# An Antibody Against an Acidic Helical Surface: Exodeoxyribonuclease 7 Small Subunit

## The site and the two chains

The target was the exodeoxyribonuclease 7 small subunit from Propionivibrio, or possibly one domain of it. This subunit pairs with a large subunit to form an enzyme that degrades single-stranded DNA.

Target sequence: MAKPTSSTPETTPADADIPVADLSFEVALSELERLVRTMEEEQLPLETAIAAYRRGSELLGHCQQLLKEAEHKVQALENGILRDLDAPHGETR

The site poses a mixed chemical problem. A loop running from T12 to P19 carries the acidic residues D15 and D17 among small and greasy neighbors. Beside it, a helix presents D22, E26 and E31 around the hydrophobic L23 and V27, with the basic R34 further along. A binder must answer negative charge, bury small hydrophobic patches and accommodate an arginine, all at once.

The binder was an antibody Fv. Each chain is numbered sequentially from its own first residue, and binder residues are always labeled heavy or light.

Starting binder (VH, then VL): VH: QVQLVESGGGVVQPGRSLRLSCAASGFTFSNYSMHWVRQTTGKGLEWVAIIRRNGGLKYYADSVKGRLTISRDNSKNTLYLQMNSLRVEDTALYYCARTVPRVKGKPLYEFIWGQGTMVTVSS VL: DIQMTQSPSTLSASVGDRVTITCRASQSINKYLAWYQQKPGKAPNLLIYKASNLQSGVPSRFSGSGSGTEFTLTISSLQPDDFATYYCQQYLFLYTFGQGTRVEIK

Predicted starting complex, target first:
């Protein structure tokens, strides 16, 4: 087998999707909603349905990760506020 | 050489239907996603629809959803746009377009365009 | 759907002028923005992809910048060949073009 060249495109004939990591929560959710609707309304060939399911799972995982990160940020901010409220005012020493 | 030749345009009354065709040559048609993009003097370029190479996944602009249907026949190297319930605002030059393959290190979203076929919807 | 808004709609300039066209997205599109040039009677040609990357064969007087929701195309010294209409296009989620900017040579 000839060695691969660095200038040869690595993409197969399948279209490259935008990496889920680059999507905001809102865009990822919008893509997921459209993908699910397509799967519900169309009779997809098996190969296409598997690819759609794989992309949908990636989108869902990404959305869940972004929500978890948002929850952690809110909890950290809340904990900071609570510590400020509990700080001694020097009334008793 | 890559060629995309659109046909099926014409003048129709609102509410009627047309079917556009795009004959592809010079490349392995079944390996590529295909698009319809339309253009008017008032709105400029407007992306209409994409169909993935396997023919199952299709996406539409909101402005045309439910009225226009993209399809392909890989055995005939032909892309189609079925246009139903046509409105005056659907008047445009309709381009068939292909994306180029992704090149390592940079994504390419350059379209290779046909010449367009004119659709005029008037009463 | 992600809306793309270009300004100005029309721009008149002289040869040698610095020209700037702006494009705003209704939501963050990261850097997934392309700029096209279209001359009358011809299909659009890609100038810039991923906001700032110059397509092969495009003169270096063209440059792009921006990320998120605001993007610019700059022509550092306008040439007679640059009379055309320019479109931005997002490709983060589906595809949306701006309405176009027609650049006229005075």
């Amino acid at each position: 087998m000839a060695k691969p060249t660095s200038s040869t495109p690595e993409t197969t004939p399948a279209d490259a999707d935008i990496p889920v990591a680059d999507l905001s929560f809102e865009v990822a959710l919008s893509e997921l909603e459209r993908l699910v609707r397509t799967m519900e309304e169309e009779q997809l060939p098996l190969e296409t349905a598997i690819a759609a399911y794989r992309r949908g799972s990636e989108l869902l995982g990404h959305c869940q990760q972004l929500l978890k990160e948002a929850e952690h940020k809110v909890q950290a901010l809340e904990n900071g506020i609570l510590r400020d409220l509990d700080a001694p005012h020097g009334e008793t020493r | 050489q890559v060629q995309l030749v659109e046909s099926g345009g014409g003048v129709v009354q609102p509410g009627r239907s047309l079917r556009l065709s795009c004959a592809a040559s010079g490349f392995t048609f079944s390996n590529y996603s295909m698009h319809w993009v339309r253009q008017t003097t008032g709105k400029g370029l407007e992306w209409v629809a994409i169909i993935r190479r396997n023919g199952g996944l299709k996406y539409y602009a909101d402005s045309v959803k439910g009225r226009l249907t993209i399809s392909r026949d890989n055995s005939k190297n032909t892309l189609y746009l079925q246009m139903n319930s046509l409105r005056v605002e659907d008047t445009a030059l309709y381009y068939c377009a292909r994306t180029v393959p992704r090149v390592k290190g940079k994504p390419l979203y350059e379209f290779i365009w046909g010449q367009g076929t004119m659709v005029t919807v008037s009463s | 759907d992600i809306q793309m808004t270009q300004s100005p709609s029309t721009l008149s300039a002289s040869v040698g002028d610095r020209v700037t066209i702006t494009c705003r997205a209704s939501q963050s599109i990261n850097k997934y923005l392309a700029w096209y040039q279209q001359k009358p009677g011809k299909a659009p040609n890609l100038l810039i992809y991923k906001a700032s990357n110059l397509q092969s064969g495009v003169p270096s007087r063209f440059s792009g910048s921006g990320s998120g929701t605001e993007f610019t195309l700059t022509i550092s010294s306008l040439q007679p060949d640059d009379f055309a209409t320019y479109y931005c296009q997002q490709y983060l989620f589906l595809y949306t073009f701006g309405q176009g900017t027609r650049v006229e040579i005075k």

Structures and outcomes alike were computed from modeled complexes of target and binder; nothing here was measured. Each trial was compared with the parent, the best design up to that point.

## CDR-L1 and CDR-L3 along the helix

Trial 1 combined heavy S33T, light N30D and light Y32V. In the parent, heavy S33 hydrogen-bonded to target D15, light N30 lightly touched D22, and light Y32 packed on I18 and D22 while hydrogen-bonding to D22. The predicted effect of the three replacements on binding, judged against the parent, was a large reduction. The model gave no reliable placement, so no new contacts can be described. Valine has neither the ring nor the hydroxyl of tyrosine, which may have contributed, but the blame cannot be divided.

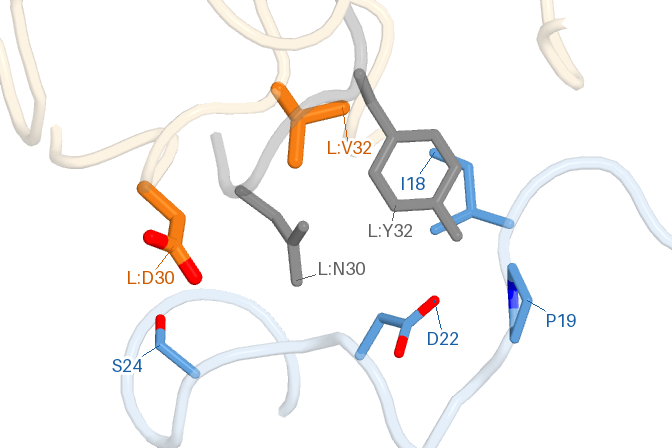
Light Y32V and light N30D near target I18, P19, D22 and S24, with the old side chains in gray, the new ones in orange and the target's residues in blue. In every panel, a dashed line is a polar contact in that particular model; only those that persist from model to model count as bonds in the text.

Trial 2 made one replacement, light F93Y. Light F93 had packed on V27, S30, E31 and R34 of the target. Within the binding region, F93Y was predicted to have a neutral influence on binding, and the parent stayed. The tyrosine kept the packing on V27, S30 and E31 and hydrogen-bonded to R34, while neighboring light L94 lost its packing on R34. The gain and the loss may roughly have cancelled.

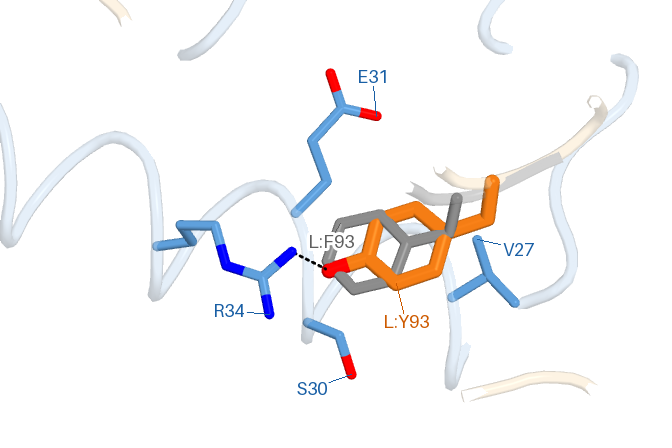
Light F93Y beside target V27, S30, E31 and R34.

Trial 3 joined heavy N54R, light Y32T and light L94R. Heavy N54 had hydrogen-bonded to and packed on target T48, light Y32 had its contacts with I18 and D22, and light L94 had packed on R34. After these replacements, the binder was predicted to hold on to the target far more loosely than the parent did. No dependable pose emerged. Light L94R set a positive charge near the target's own arginine, a plausible cost, though one of three changes made together.

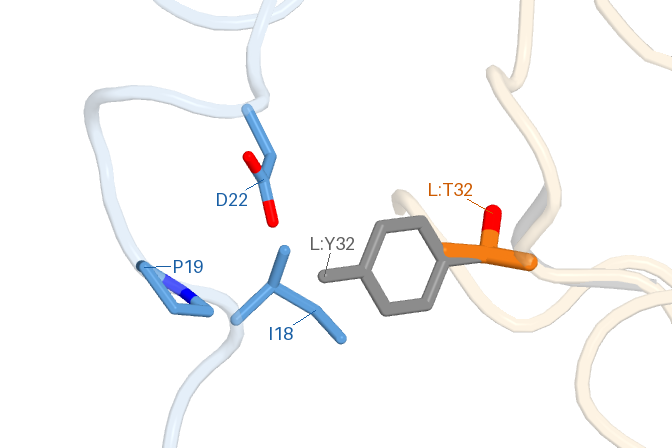
Light Y32T laid onto the earlier design's pose, near target I18, P19 and D22.

Trial 4 tested light L92I alone. Light L92 had packed on L23 and V27, a hydrophobic part of the helix. Carrying L92I, the complex was predicted to be more stable than the parent, so this replacement was carried forward. The isoleucine packed on the same two residues, and light L94 lost its packing on R34. The listed contacts do not explain the gain; a better fit of the branched side chain is only a guess.

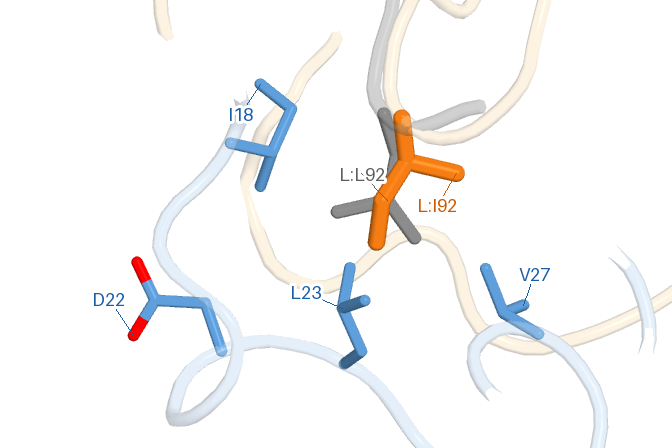
Light L92I near target I18, D22, L23 and V27.

Trial 5 returned to light Y32, now with Y32I alone. The tyrosine still packed on I18 and D22 and hydrogen-bonded to D22. The effect of Y32I on binding, judged against the parent, was predicted to be a large reduction, with no trustworthy pose. Isoleucine is greasy enough to suit I18 but cannot hydrogen-bond to D22 through its side chain, which probably mattered.

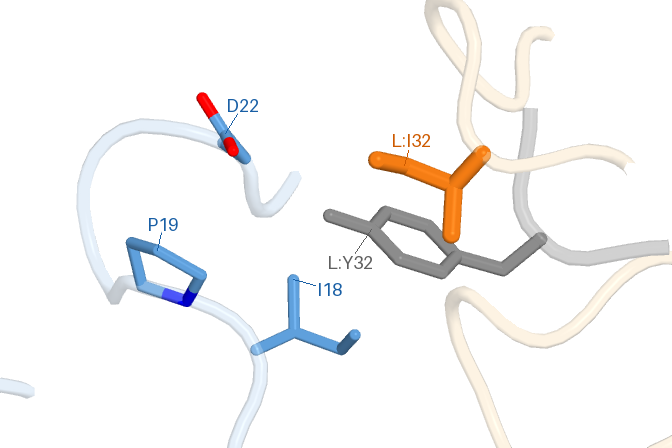
Light Y32I near target I18, P19 and D22.

## The CDR-H3 tip near A14 and A16

Trial 6 combined heavy P101G, light Y91S and light L94I. In the parent, heavy P101 had no steady target contact, light Y91 lightly touched I18, and light L94 lightly touched R34. Together, these replacements were predicted to favor binding to the target, and the triple change became the new parent. Heavy G101 now brushed A14, light S91 still grazed I18, and light I94 packed on R34. Elsewhere, heavy N31 formed a backbone-to-backbone hydrogen bond with A14, heavy Y32 packed on A14 and heavy R53 packed on P13, while light F93 lost its packing on S30. Glycine's small size and flexibility may have helped the heavy chain settle here, but the credit is shared.

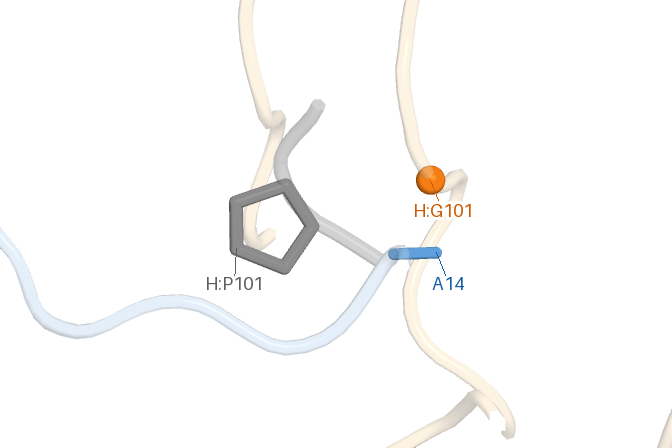
Heavy P101G near target A14, with the old binder laid onto the new pose.

Trial 7 replaced that glycine: heavy G101I, at a position lightly touching A14. After G101I, the binder was predicted to hold on to the target more loosely than the parent did. The isoleucine made only slight contact with A16. Lost were the hydrogen bond from heavy R102 to the backbone of P13, the packing of heavy P107 on A16 and that of heavy Y109 on I18. The added bulk probably disturbed the loop.

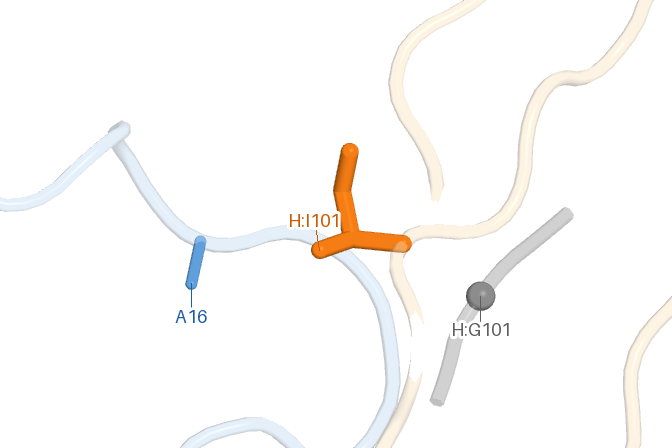
Heavy G101I near target A16, with the old binder laid onto the new pose.

## CDR-H2, CDR-H1 and the light-chain edge

Trial 8 brought together heavy R52Y, heavy Y59E and light Y32N. Heavy R52 had formed salt bridges with target D15 and D17, heavy Y59 had packed on R34 and L35, and light Y32 had kept its contacts with I18 and D22. Carrying all three, the complex was predicted to be far less stable than the parent, and its pose could not be trusted. Losing the positive charge of heavy R52 opposite two aspartates may have hurt, but this trial cannot separate it from the others.

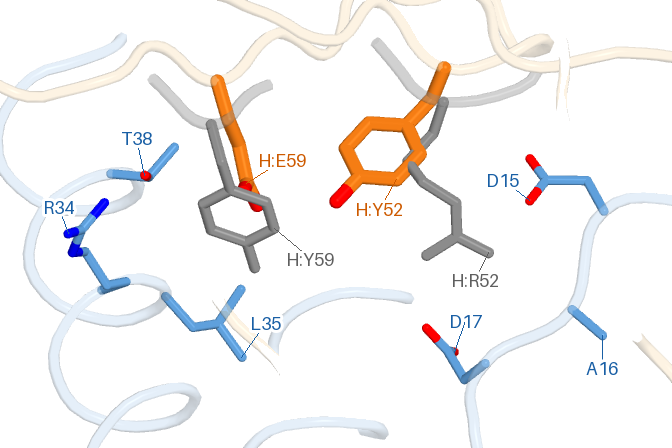
Heavy R52Y and heavy Y59E laid onto the earlier design's pose, near target D15, A16, D17, R34, L35 and T38.

Trial 9 made heavy N31S. Heavy N31 had packed on P13 and formed backbone-to-backbone hydrogen bonds with A14 and D15. The predicted effect of N31S on binding, judged against the parent, was neutral. The serine only grazed P13, A14 and D15, as its smaller size might suggest. The contacts do not show why this thinning cost nothing.

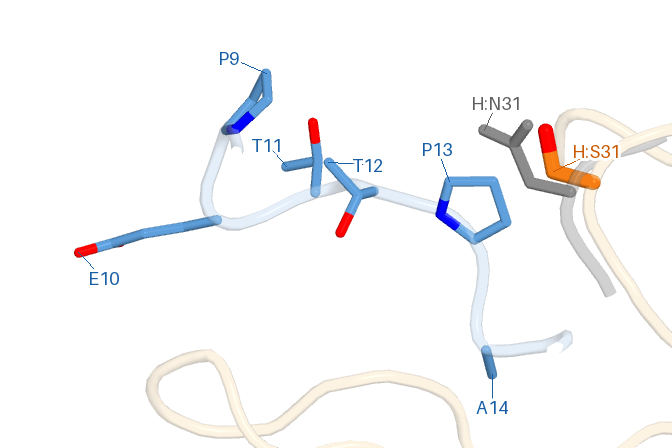
Heavy N31S near target P9, E10, T11, T12, P13 and A14.

Trial 10 made light I94L, at a residue that packed on R34. Within the binding region, I94L was predicted to have a neutral influence on binding. The leucine touched R34 only slightly, and light D1 lost its salt bridge with R34, while light F93 regained packing on S30. Isoleucine and leucine are alike in size and polarity, which fits the small difference.

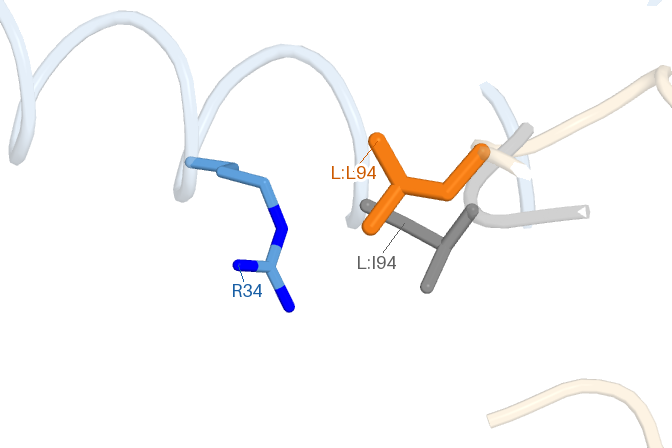
Light I94L near target R34.

Trial 11 made heavy N54D. The asparagine, which had touched T48 in the starting design, had no steady target contact in this parent. After N54D, the binder was predicted to hold on to the target far more loosely than the parent did, with no dependable pose. The contacts do not account for so large a drop; adding negative charge against a largely acidic site is one tentative reason.

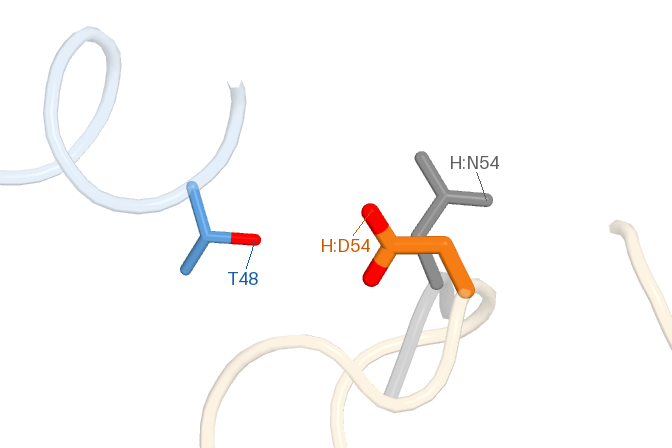
Heavy N54D laid onto the earlier design's pose, near target T48.

Trial 12 combined heavy G56N, heavy G101H and heavy R102I. Heavy G56 had lightly touched L44 and T48, heavy G101 had brushed A14, and heavy R102 had hydrogen-bonded to the backbone of P13. Carrying the three replacements, the complex was predicted to be less stable than the parent. Heavy N56 packed on P45 and T48, and heavy I102 on A14, but heavy H101 had no steady contact. Heavy L57 gained packing on T38 and light F93 on S30. Against that, heavy N31 lost its backbone hydrogen bond with A14, heavy R53 its backbone hydrogen bond to D15, and heavy P107 its packing on A16. The new packing perhaps did not repay the lost polar contacts.

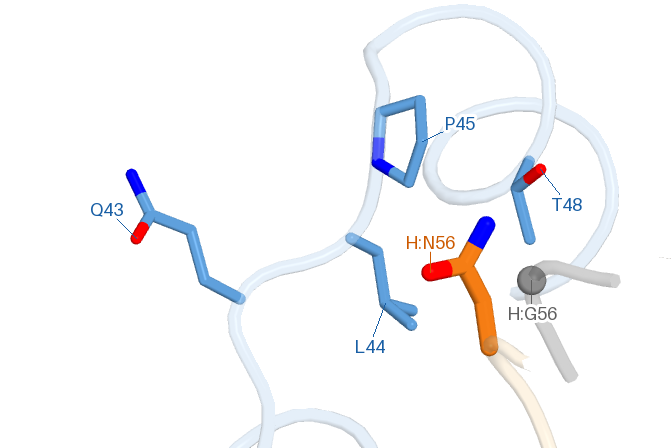
Heavy G56N near target Q43, L44, P45 and T48.

Trial 13 joined heavy R52W, heavy G56S and light Y32G. The parent residues supplied, in turn, salt bridges with D15 and D17, light contact with L44 and T48, and the packing on I18 and D22 with a hydrogen bond to D22. The predicted effect of the set on binding, judged against the parent, was a large reduction, and no firm pose resulted. Tryptophan is large but uncharged, so it could not replace arginine's salt bridges; glycine at light 32 also removed a whole side chain.

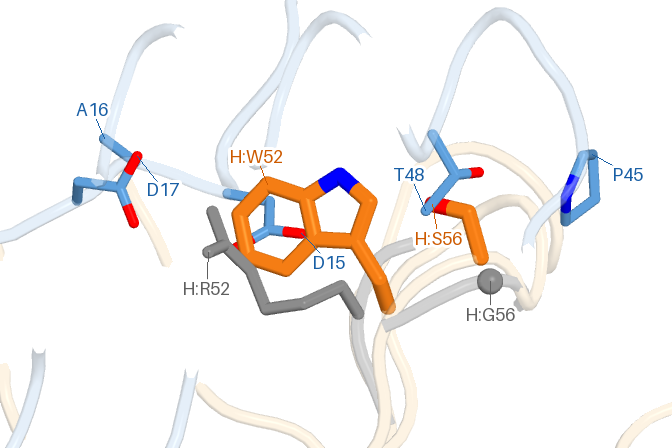
Heavy R52W and heavy G56S laid onto the earlier design's pose, near target D15, A16, D17, P45 and T48.

Trial 14 made light Y32D alone, again where tyrosine met I18 and D22. Within the binding region, Y32D was predicted to disfavor binding strongly, and the pose was unreliable. An aspartate facing D22 would probably be repelled by like charge.

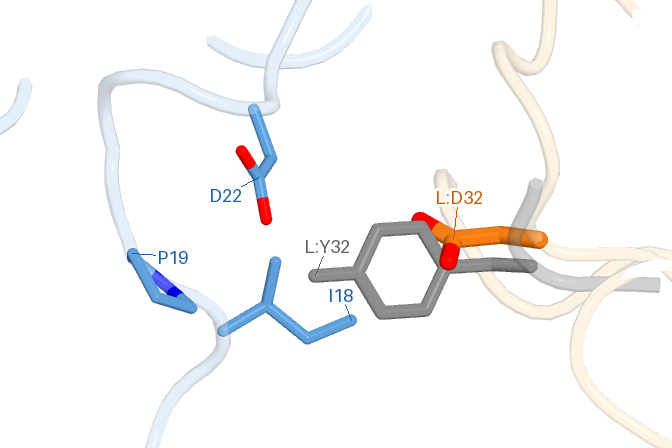
Light Y32D laid onto the earlier design's pose, near target I18, P19 and D22.

Trial 15 made heavy Y32N, at a tyrosine that packed on A14. After Y32N, the binder was predicted to hold on to the target about as tightly as the parent did. The asparagine lightly touched A14 and D15, and heavy Y109 gained packing on A16, which may have offset the lost aromatic contact.

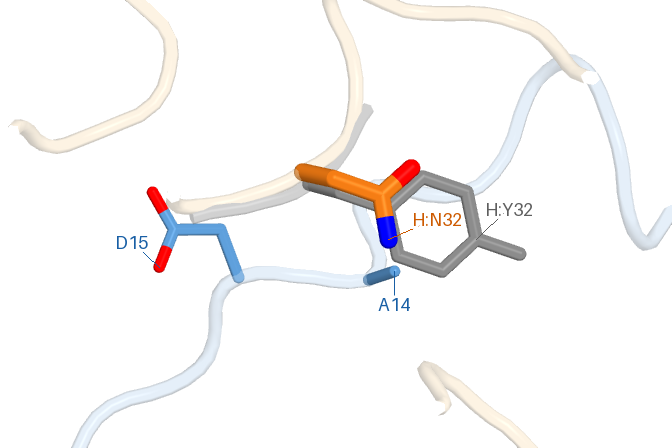
Heavy Y32N near target A14 and D15.

Trial 16 combined heavy S33K, heavy R53W and light Q27K. Heavy S33 had hydrogen-bonded to D15, heavy R53 had packed on P13 and D15 with a backbone hydrogen bond to D15, and light Q27 had grazed E26 and V27. Carrying these replacements, the complex was predicted to be as stable as the parent. Heavy K33 and heavy W53 both packed on D15, and light K27 packed on E26 and hydrogen-bonded to S30. Light I2 gained packing on V27 and light S28 a backbone hydrogen bond to S24, while heavy P107 lost its packing on A16. Lysines suit acidic neighbors, but any benefit seems to have been balanced by losses.

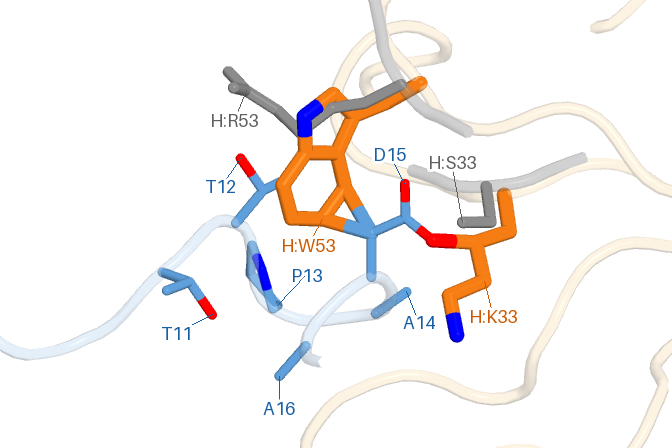
Heavy R53W and heavy S33K near target T11, T12, P13, A14, D15 and A16.

Trial 17 combined heavy Y32F, heavy R52S and heavy G101L. These positions had supplied packing on A14, salt bridges with D15 and D17, and a light touch on A14. The predicted effect on binding, judged against the parent, was a large reduction, with no confident placement. Serine carries no charge to pair with the aspartates, a likely contributor, though the bulk added at heavy 101 may also have counted.

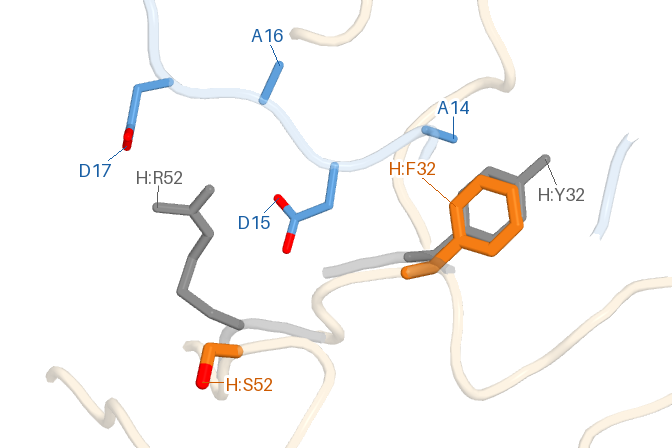
Heavy R52S and heavy Y32F laid onto the earlier design's pose, near target A14, D15, A16 and D17.

## D15 and the CDR-L3 tip together

Trial 18 combined heavy S33N, light F93L and light I94L. Heavy S33 had hydrogen-bonded to D15, light F93 had packed on E31 and R34, and light I94 had packed on R34. Together, these replacements were predicted to favor binding to the target, and they were carried forward. Heavy N33 packed on D15 and made a backbone hydrogen bond to it. Light L93 packed on V27, S30 and E31, and light L94 on R34. Heavy T99 newly hydrogen-bonded to and packed on D15, and heavy L57 packed on L44. Heavy R53 lost its contacts with D15, and heavy Y60 its backbone hydrogen bond to R34. Closer contact around D15 may explain part of the gain. Light I94L had been neutral alone, but the other two were not tested separately.

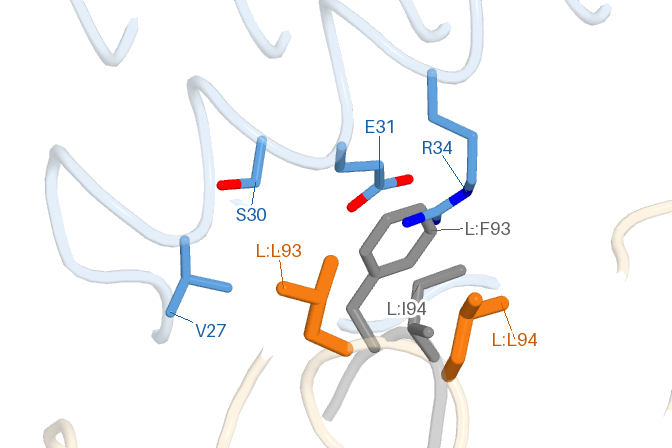
Light F93L and light I94L near target V27, S30, E31 and R34.

## The final interface

The design from trial 18 was the overall best, and was predicted to bind far better than the starting design. It differs from the start by heavy S33N and P101G and light Y91S, L92I and F93L; light 94 had returned to leucine.

Final binder (VH, then VL): VH: QVQLVESGGGVVQPGRSLRLSCAASGFTFSNYNMHWVRQTTGKGLEWVAIIRRNGGLKYYADSVKGRLTISRDNSKNTLYLQMNSLRVEDTALYYCARTVGRVKGKPLYEFIWGQGTMVTVSS VL: DIQMTQSPSTLSASVGDRVTITCRASQSINKYLAWYQQKPGKAPNLLIYKASNLQSGVPSRFSGSGSGTEFTLTISSLQPDDFATYYCQQSILLYTFGQGTRVEIK

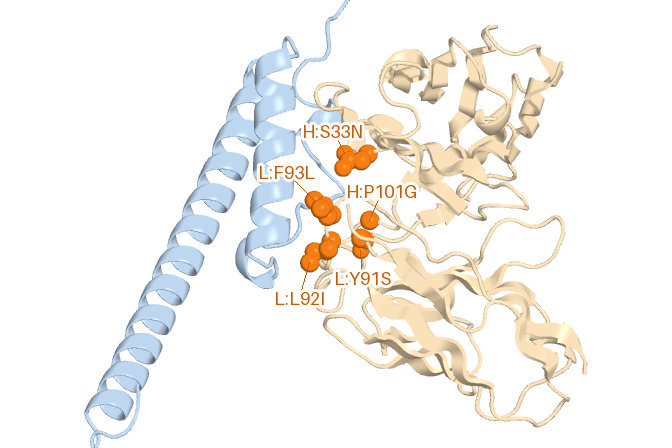
The whole final complex, with the target in pale blue, the binder in pale orange and the side chains that differ from the start as orange spheres.

## What this target wants from a binder

The predictions most clearly favor tyrosine at light 32, where an aromatic ring meets I18 and a hydroxyl can serve D22. All six substitutes fared far worse, and isoleucine and aspartate did so alone. At heavy 52, they favor keeping arginine to pair with the loop's acids: tyrosine, tryptophan and serine all appeared in sets that did far worse, though never alone. Heavy 54 is best left as asparagine, since aspartate alone was strongly disfavored, for reasons the contacts leave open.

Along the helix, the predictions favor medium-sized hydrophobic side chains in CDR-L3. Isoleucine at light 92 helped by itself. Leucine at light 93 came with a gain but was not isolated, and tyrosine there was neutral. At light 94, leucine and isoleucine were interchangeable, while arginine, facing R34, appeared only in a failing set.

In CDR-H3, glycine at heavy 101 looks preferable to bulk: isoleucine alone was worse, and histidine and leucine sat in losing sets. Heavy 33 should be polar and able to engage D15, with asparagine the most promising, if unisolated, choice. Heavy 31 and 32 tolerated serine and asparagine, respectively, so they offer room for change. Above all, the predictions advise against adding negative charge beside the target's acids or giving up the few side chains that answer them.